# Recognizing a Thioredoxin Family Protein: A Case Study in Antibody Design

The target was a thioredoxin family protein from Mycoplasma sp. Ms02, possibly one domain of a longer chain. Proteins of this family typically carry a pair of cysteines in a Cys-X-X-Cys motif, here Cys28 and Cys31.

Target: MIKEANEINVDVELSTGRKVLVFYANWCGNCNMYKPVLEEYSAKSGVDVIRANIDTEKELVKQFEVQSIPATFIFENGRRVKNFLGYKPLSELETLNPVEACDICNLAIECYCKQC

All structures and binding effects described here are computed predictions; nothing was measured in a laboratory.

The binder was an antibody Fv, a heavy and a light variable domain. Its residues are numbered sequentially along each chain, not by an antibody scheme.

Starting design: VH: QVQLTESGPGLVAPSQSLSITCTVSGFSLTDDSVHWVRQPPGKGLEWLVVILYIGMKVYNSALKSRLSISKDNSKSQVFLKMNSLQTDDTAMYYCARDMDMDYWGQGTTLTVSS VL: DIELTQSPATLSVTPGDSVSLSCRASQSVEKILHWYQQKSHESPRLLIKYASELESGIPSRFSGSGSGTDFTLSINSVETEDFGMYFCQQGYNAPLTFGGGTKLEIK

Folding the sequences together gives this model.
């Protein structure tokens, strides 16, 4: 599921589980190619994708210090764990899944690996 | 009050380079993007380039090999350079604010003539 | 590149008439279509942004509609100050492009 970020919803949307935040603009050709790939990735992995339009969400852009688009940020339970620039094909996005399926949790894609 | 003001050389010989400046006031170049757009006499509008508030630059691909844009945030100035000028580069050159181009300068005329 | 085709090229009307100007895009631009007015020897002036949002300070006799590829600028009861050129512009994909314009002139 892809959602649009704003100042009101971004903290809640990023607070739990694995989330993918992508900065984009409508006029950005690479961003436009990336959208259907992100939709497919979200549908297959169950990972929520949140997008922030740099033309309207200027405060979020400054907060994340975005200097180029598309820009992708990966979150785990509200913590930024990885970021990268540019278009990624689906095959590369799938290598970014946490995939540390927990043996205990019957190998769910993201079931994993919390230490107590 | 938002204002944009273009300044340039007016008349330039073919094969030379254009350098024009857009001086802005009433907003910060770290908050809003700035475009350059030109209009040949009696003709329509052609978008040239934008420099984003974050510093990213997007060029019209038809002109990219001849265009360079830069800015000085502290001086509130945006600079456009165009190389290898020809007579069909004769136009009014405008700068405009933000992605919806809500404010425009008055324009500066460039004439390319031998 | 996304080409914008405006029609008619010229529209001759009497003050008080209501008119509609057309802009067609060669591919979908969703709602990222803006309308500008340009009077003789002046800079363009933003009228409508995002297909239908009236810019602050623009008279309410102006309105915009459409999405995708077909867009319309409407002027209810044209006033003498409305004569001039009208351009549409897409902001959906680079290069940003303008239509060829519609001239609104007195009959």
């Amino acid at each position: 599921m892809i959602k649009e970020a704003n100042e009101i919803n971004v903290d809640v949307e990023l607070s739990t589980g694995r989330k993918v935040l992508v900065f984009y603009a409508n006029w950005c050709g690479n961003c436009n190619m990336y959208k259907p790939v992100l939709e497919e990735y979200s549908a297959k992995s169950g990972v929520d994708v949140i997008r922030a339009n740099i033309d309207t969400e200027k405060e979020l852009v400054k907060q994340f210090e975005v200097q180029s688009i598309p820009a992708t940020f990966i979150f785990e339970n509200g913590r930024r764990v990885k970021n990268f620039l540019g278009y990624k094909p689906l095959s590369e996005l799938e290598t970014l899944n946490p995939v540390e399926a927990c043996d205990i949790c019957n190998l769910a894609i993201e079931c994993y690996c919390k230490q107590c | 009050q938002v204002q944009l003001t273009e300044s340039g050389p007016g008349l330039v010989a073919p094969s030379q380079s254009l350098s024009i400046t857009c001086t802005v006031s009433g907003f910060s170049l770290t908050d809003d993007s700035v475009h350059w757009v030109r209009q040949p006499p009696g003709k329509g509008l052609e978008w040239l380039v934008v420099i984003l508030y974050i510093g990213m630059k997007v060029y019209n691909s038809a002109l990219k090999s001849r265009l360079s844009i830069s800015k000085d945030n502290s001086k509130s100035q945006v600079f456009l350079k165009m190389n290898s000028l020809q007579t069909d580069d004769t136009a009014m050159y405008y700068c405009a604010r933000d992605m919806d181009m809500d404010y425009w300068g008055q324009g500066t005329t460039l004439t390319v003539s031998s | 590149d996304i080409e914008l085709t405006q029609s008619p090229a010229t529209l001759s009307v009497t003050p008080g008439d209501s008119v509609s100007l057309s802009c067609r895009a060669s591919q979908s631009v969703e709602k990222i279509l803006h309308w500008y007015q340009q009077k003789s020897h002046e800079s363009p002036r933003l009228l409508i942004k995002y297909a239908s949002e009236l810019e602050s300070g623009i008279p309410s006799r102006f309105s915009g509609s459409g999405s995708g590829t077909d867009f319309t600028l409407s002027i209810n009861s044209v006033e003498t100050e409305d004569f001039g050129m009208y351009f549409c512009q897409q902001g959906y994909n680079a290069p940003l492009t303008f239509g060829g314009g519609t001239k609104l002139e007195i009959k």

The modelled antibody sat over target Trp27, the helix bearing Lys58, Val61 and Lys62, and the neighboring loops. The heavy chain did most of the work. Its Asp31, Asp32 and Asp98 formed salt bridges with the target's lysines: Asp31 with Lys62, the other two with Lys58. Heavy Tyr53 lay against Lys58 and Val61, and its side chain hydrogen-bonded to the backbone of Ile54. Heavy Leu52, Val58 and Met99 covered Trp27, while Ile54 and Met56 reached Gln67 and Ile69. On the light chain, Ile32 touched Asn26, and Tyr92 and Ala94 made backbone hydrogen bonds with Trp27.

## 1. Light Gly91 and Asn93

The first candidate changed light glycine 91 to tryptophan and light asparagine 93 to histidine, both in CDR-L3. Together they were predicted to impair binding. In the parent, Gly91 only grazed Trp27, and Asn93 lightly touched Trp27 and its neighbors. The candidate's complex could not be placed with confidence, so its contacts offer no explanation. Two larger side chains may have been hard to fit at once, but that is only an inference. The starting design remained the parent.

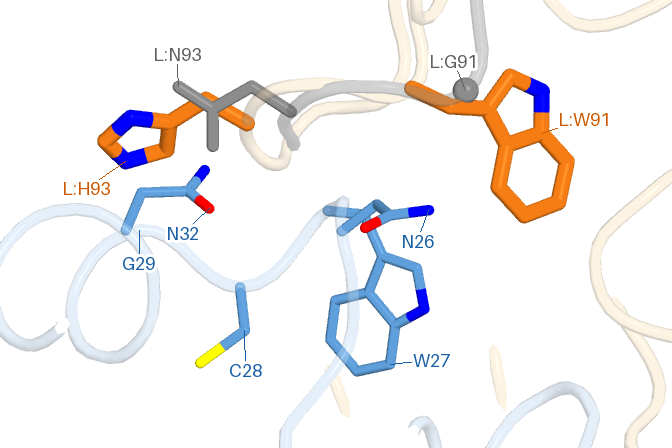
Light glycine 91 to tryptophan and asparagine 93 to histidine near target Asn26, Trp27 and Asn32, with old side chains in gray, new ones in orange and target residues in blue. Only one of the repeated predictions is pictured each time, with dashes for its possible hydrogen bonds; some don't hold up in repeat predictions, and the text doesn't count them.

## 2. Heavy Ile54 and Val58, with light Gly91

Three changes came together: heavy isoleucine 54 to phenylalanine and valine 58 to glutamate, both in CDR-H2, and light glycine 91 to tryptophan. Predicted affinity increased. Ile54 had rested on Gln67 alone; Phe54 also covered Ile54, Val61 and Val66 of the target. Light Trp91 now lay against Trp27, as did Glu58, just as Val58 had. Heavy Met56 gained Ser68, while Met99 let go of Trp27. The larger nonpolar surface of phenylalanine plausibly helped, though the three changes cannot be separated. All three were carried forward in the new parent.

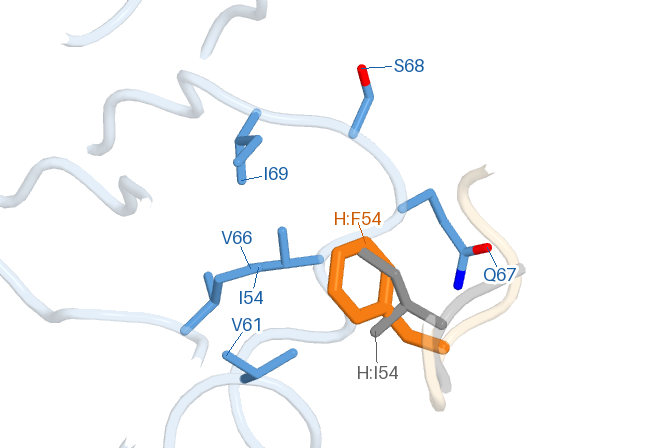
Heavy isoleucine 54 to phenylalanine beside target Ile54, Val61, Val66 and Gln67.

## 3. Heavy Tyr53 and light Leu96

Next, heavy tyrosine 53 became serine and light leucine 96 became threonine. The candidate fell far behind in the prediction. In the parent, Tyr53 combined its hydrogen bond to the Ile54 backbone with broad contact on Lys58 and Val61, and light Leu96 lay against Trp27. No trustworthy pose emerged for the candidate. Both replacements are smaller and more polar than leucine or tyrosine's ring, so lost contact surface is a reasonable inference for either site. The parent was unchanged.

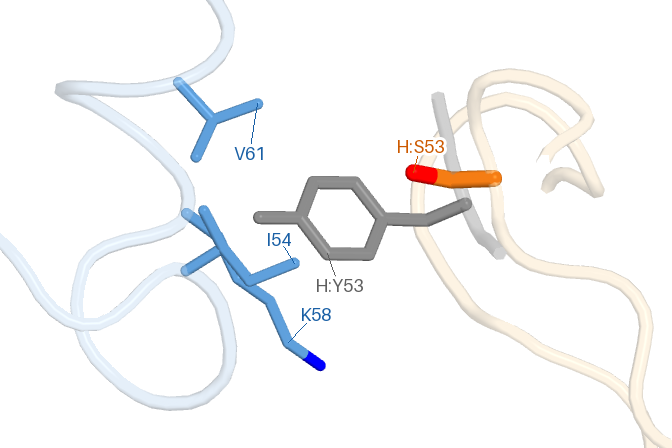
Heavy tyrosine 53 to serine near target Ile54, Lys58 and Val61.

## 4. Heavy Tyr53 and light Asn93

This candidate changed heavy tyrosine 53 to glycine and light asparagine 93 to aspartate. It was predicted to be strongly harmful. Glycine has no side chain with which to replace Tyr53's hydrogen bond or its cover over Lys58 and Val61, which probably mattered. Asn93 had made only light contact with Trp27, Cys28 and Gly29, and the effect of giving it a negative charge cannot be isolated. The predicted pose was again too uncertain to interpret, and the parent stayed in place.

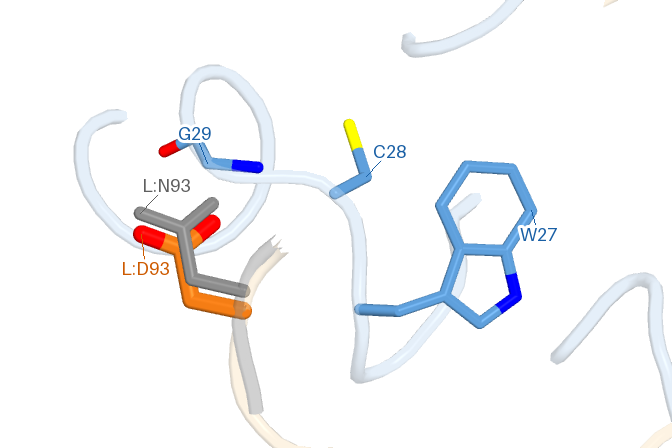
Light asparagine 93 to aspartate near target Trp27, Cys28 and Gly29.

## 5. Heavy Tyr53 and Phe54

Two neighbors in CDR-H2 were changed: heavy tyrosine 53 to histidine and phenylalanine 54 to tyrosine. Predicted affinity decreased sharply. Histidine is aromatic and polar but smaller than the tyrosine that had spanned Lys58 and Val61. Tyrosine at 54 adds a polar hydroxyl where phenylalanine had met Ile54, Val61, Val66 and Gln67. Either could have contributed, but without a dependable pose the blame cannot be divided. The parent kept Tyr53 and Phe54.

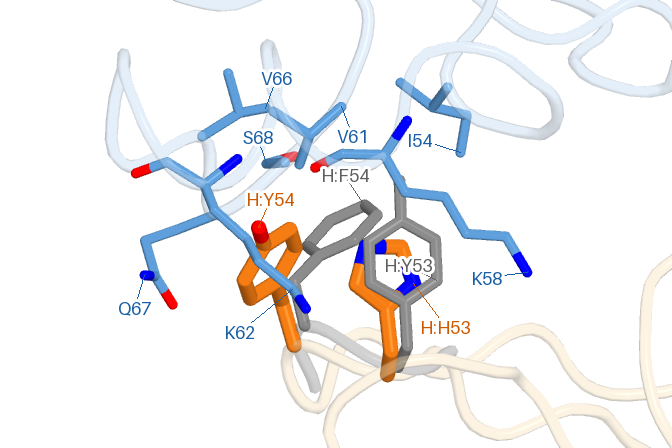
Heavy tyrosine 53 to histidine and phenylalanine 54 to tyrosine, laid onto the parent's pose, near target Ile54, Lys58, Val61 and Val66.

## 6. Heavy Asp31 and Phe54

Here heavy aspartate 31, in CDR-H1, became glycine, and phenylalanine 54 became valine. The pair came out behind in the prediction. This time the pose was clear. Gly31 kept the backbone hydrogen bond to Lys58 but lost the salt bridge with Lys62, since glycine carries no charge. Val54 touched only Gln67, having given up Ile54, Val61 and Val66. Lost charge pairing and lost nonpolar contact both fit the result, in unknown proportions. The parent did not change.

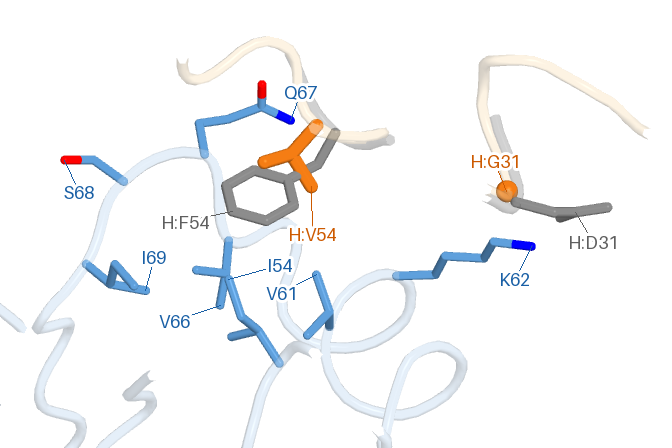
Heavy aspartate 31 to glycine and phenylalanine 54 to valine near target Lys62, Val61, Val66 and Gln67.

## 7. Heavy Tyr53 and light Trp91

Heavy tyrosine 53 and light tryptophan 91 were both changed to methionine. This was predicted to impair binding severely. Methionine is nonpolar and flexible: at 53 it lacks tyrosine's hydroxyl and ring, and at 91 it lacks the broad aromatic surface that had covered Trp27. Those losses may explain the drop, although the candidate's own contacts could not be read reliably. The parent was retained.

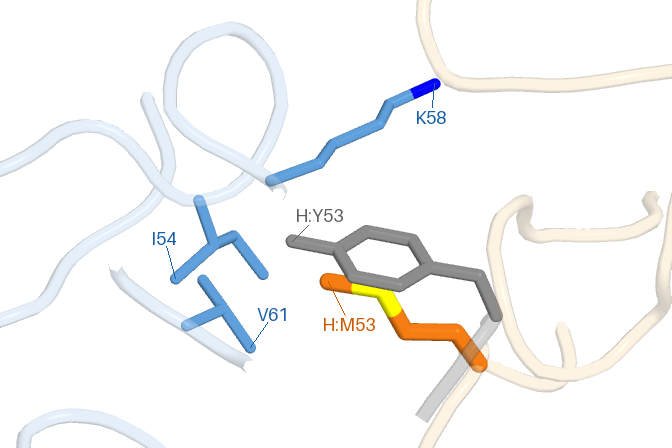
Heavy tyrosine 53 to methionine near target Ile54, Lys58 and Val61.

## 8. Heavy Tyr53 and light Asn93

In this candidate, heavy tyrosine 53 became isoleucine and light asparagine 93 became phenylalanine. Predicted affinity decreased by a large margin. Isoleucine could still offer nonpolar contact to Val61, but its side chain cannot hydrogen-bond to the Ile54 backbone as Tyr53 did. That is a likely contributor; the part played by the bulky Phe93 is unknown, because the complex was not confidently modelled. The parent carried on unaltered.

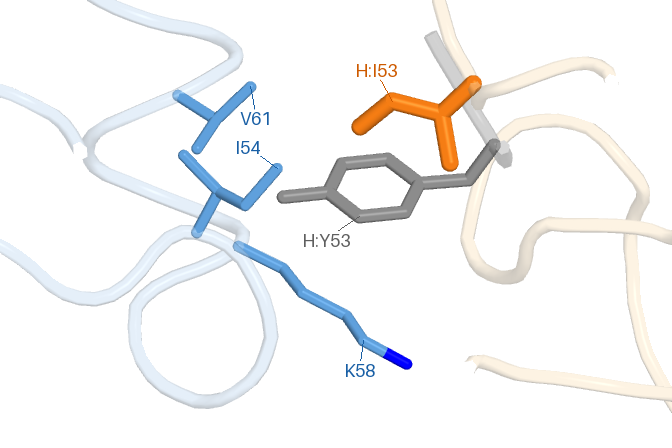
Heavy tyrosine 53 to isoleucine near target Ile54, Lys58 and Val61.

## 9. Heavy Leu52 and Glu58

Heavy leucine 52 was changed to tyrosine and glutamate 58 to asparagine. The candidate was predicted to bind far less well. Both parent residues had lain against Trp27. Tyrosine is larger and more polar than leucine, while asparagine is shorter than glutamate and uncharged, so the fit around Trp27 may have suffered. With no reliable pose, that remains a guess. Leu52 and Glu58 stayed in the parent.

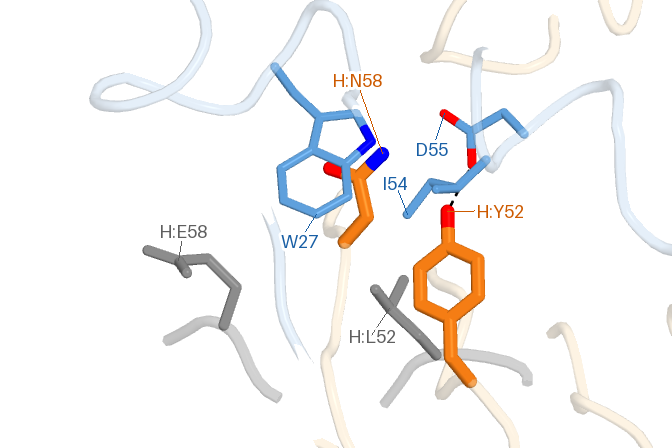
Heavy leucine 52 to tyrosine and glutamate 58 to asparagine near target Trp27, Ile54 and Asp55.

## 10. Heavy Ser33 and light Asn93

Heavy serine 33, in CDR-H1, became aspartate, and light asparagine 93 became histidine. Together they were predicted to improve binding. Ser33 had made no steady contact with the target; Asp33 stood near Asp55, a like charge that would ordinarily be unfavorable. His93, by contrast, exchanged Asn93's light touches for a hydrogen bond to Asn32, which could account for the gain. The contacts do not show why Asp33 was tolerated. Both changes entered the new parent.

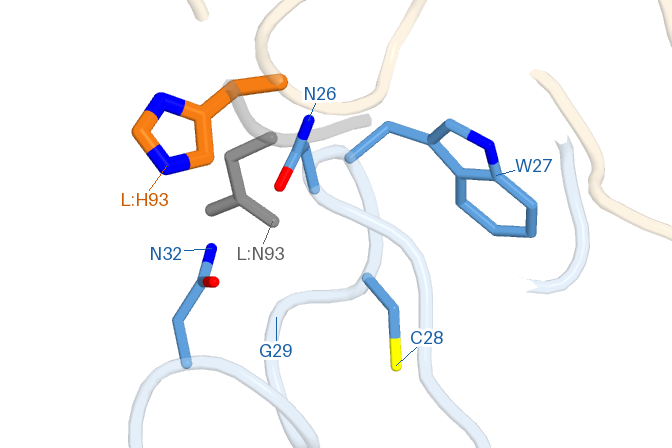
Light asparagine 93 to histidine near target Asn32, Trp27 and Gly29.

## 11. Heavy Leu52 and Tyr53

Heavy leucine 52 was changed to valine and its neighbor tyrosine 53 to histidine. The result was a steep fall in predicted affinity. Valine is nonpolar like leucine but shorter, so it may have reached Trp27 less well; histidine is smaller than the tyrosine that met Ile54, Lys58 and Val61. The uncertain pose leaves the two effects entangled. The parent held its place.

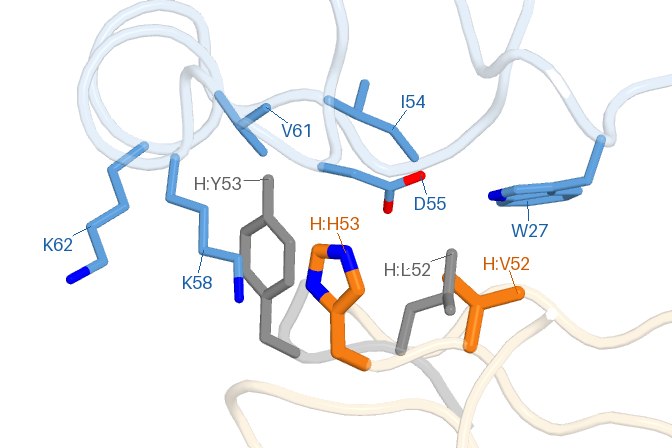
Heavy leucine 52 to valine and tyrosine 53 to histidine near target Trp27, Ile54, Lys58 and Val61.

## 12. Heavy Asp98 and light Ala94

Heavy aspartate 98, in CDR-H3, became tryptophan, and light alanine 94 became methionine. The pair was predicted to be very harmful. Trp98 made no steady contact, and the salt bridge between Asp98 and Lys58 was gone, as expected when a negative charge is removed. Met94 still lay against Trp27, but the backbone hydrogen bonds from light residues 92 and 94 to Trp27 disappeared. The lost salt bridge is a plausible cause, not an isolated one. The parent was kept.

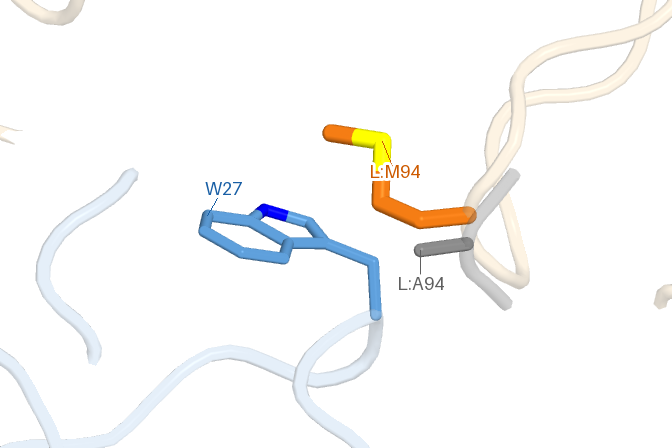
Light alanine 94 to methionine near target Trp27.

## 13. Heavy Met99 and light Tyr92

Heavy methionine 99 became alanine and light tyrosine 92 became methionine. This candidate came out ahead in the prediction. Met99 had touched Asp55, whereas Ala99 made no steady contact. Met92 gained contact with Asn26, yet the backbone hydrogen bonds from light 92 and 94 to Trp27 were both lost. Contacts alone therefore do not explain the gain; they suggest only that those backbone bonds were dispensable in this setting. Both changes were carried into the new parent.

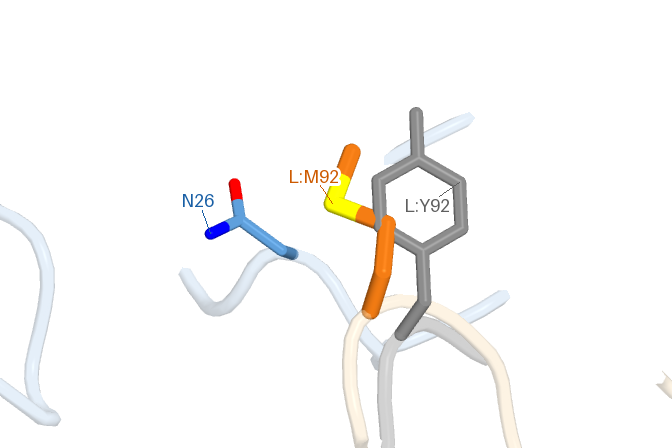
Light tyrosine 92 to methionine near target Asn26.

## 14. Heavy Thr30 and Leu52, with light Ala94

Three changes were combined: heavy threonine 30 to serine, heavy leucine 52 to threonine, and light alanine 94 to valine. Predicted affinity decreased greatly. The backbone hydrogen bond from heavy residue 30 to Lys62 dwindled to slight contact, and Phe54 lost Val66. Thr52 and Val94 both lay against Trp27, so contact there persisted. Threonine is more polar than leucine and may have suited Trp27 less well, but the three changes cannot be told apart. The parent remained as it was.

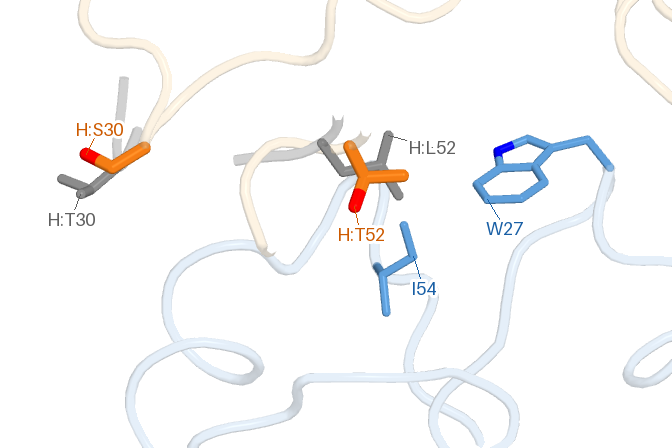
Heavy threonine 30 to serine and leucine 52 to threonine near target Trp27 and Ile54.

## 15. Heavy Thr30 and Tyr53

Heavy threonine 30 and tyrosine 53 were both changed to valine. The candidate trailed far behind in the prediction. Val30 lost the backbone hydrogen bond to Lys62, and Val53 merely brushed Val61, without Tyr53's hydrogen bond or its contact with Lys58. Asp31 and Asp32 also lost their links to Lys58. Asp33 formed a salt bridge with Lys58, Met56 moved from Ser68 to Trp27, and Ala99 met Asp55, but these gains evidently did not compensate. Valine's small, nonpolar side chain is a poor stand-in for Tyr53, a likely part of the cause. The parent was not replaced.

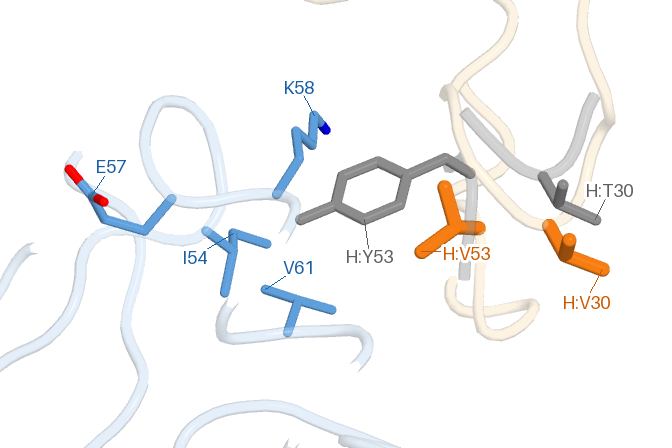
Heavy threonine 30 to valine and tyrosine 53 to valine near target Ile54, Lys58 and Val61.

## The Final Design

The best design overall was the candidate from section 13, predicted to bind far better than the starting antibody. It carried heavy Asp33, Phe54, Glu58 and Ala99, and light Trp91, Met92 and His93.

Final design: VH: QVQLTESGPGLVAPSQSLSITCTVSGFSLTDDDVHWVRQPPGKGLEWLVVILYFGMKEYNSALKSRLSISKDNSKSQVFLKMNSLQTDDTAMYYCARDADMDYWGQGTTLTVSS VL: DIELTQSPATLSVTPGDSVSLSCRASQSVEKILHWYQQKSHESPRLLIKYASELESGIPSRFSGSGSGTDFTLSINSVETEDFGMYFCQQWMHAPLTFGGGTKLEIK

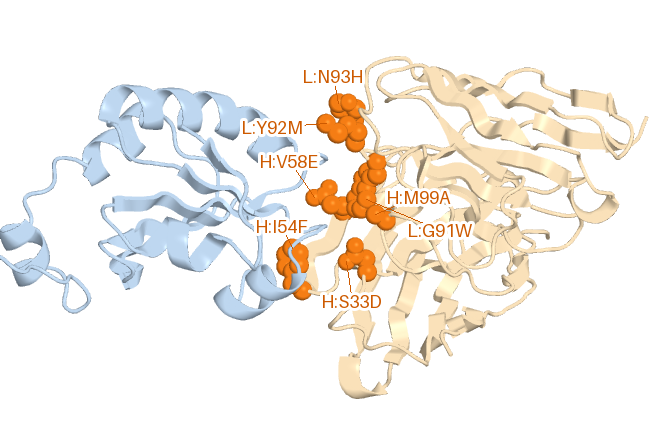
The whole final complex, with the target in pale blue, the binder in pale orange and side chains that differ from the start as orange spheres.

## What This Target Wants from a Binder

The predictions favor a heavy chain that pairs negative charge with the target's lysines and sets aromatic and nonpolar side chains between them. Heavy Tyr53 is the clearest position to preserve: serine, glycine, histidine, methionine, isoleucine and valine all accompanied large predicted losses, though always alongside another change. A large aromatic side chain that can also hydrogen-bond seems to be needed there.

Heavy 54 favors phenylalanine against Ile54, Val61, Val66 and Gln67; the smaller valine and the more polar tyrosine both appeared in weaker candidates. Heavy 52 favors leucine against Trp27, since tyrosine, valine and threonine all accompanied large losses. Aspartates at heavy 31 and 98 suit Lys62 and Lys58, and removing either charge is best avoided. Asp32 also pairs with Lys58, but was never changed. Glutamate at heavy 58 is favored over asparagine, for reasons the contacts leave open.

On the light chain, tryptophan at 91 offers Trp27 a broad aromatic partner, although it appeared in both a weaker and a stronger candidate. Histidine at 93 had the same mixed history, and seems to depend on its surroundings. Methionine at 92 is favored in combination with heavy Ala99. Enlarging light Ala94 accompanied large losses both times, but never alone. Throughout, the shared lesson is to keep charge facing the lysines and well-sized nonpolar or aromatic surface facing Trp27 and Val61, and to treat every paired result as a clue, not a proof.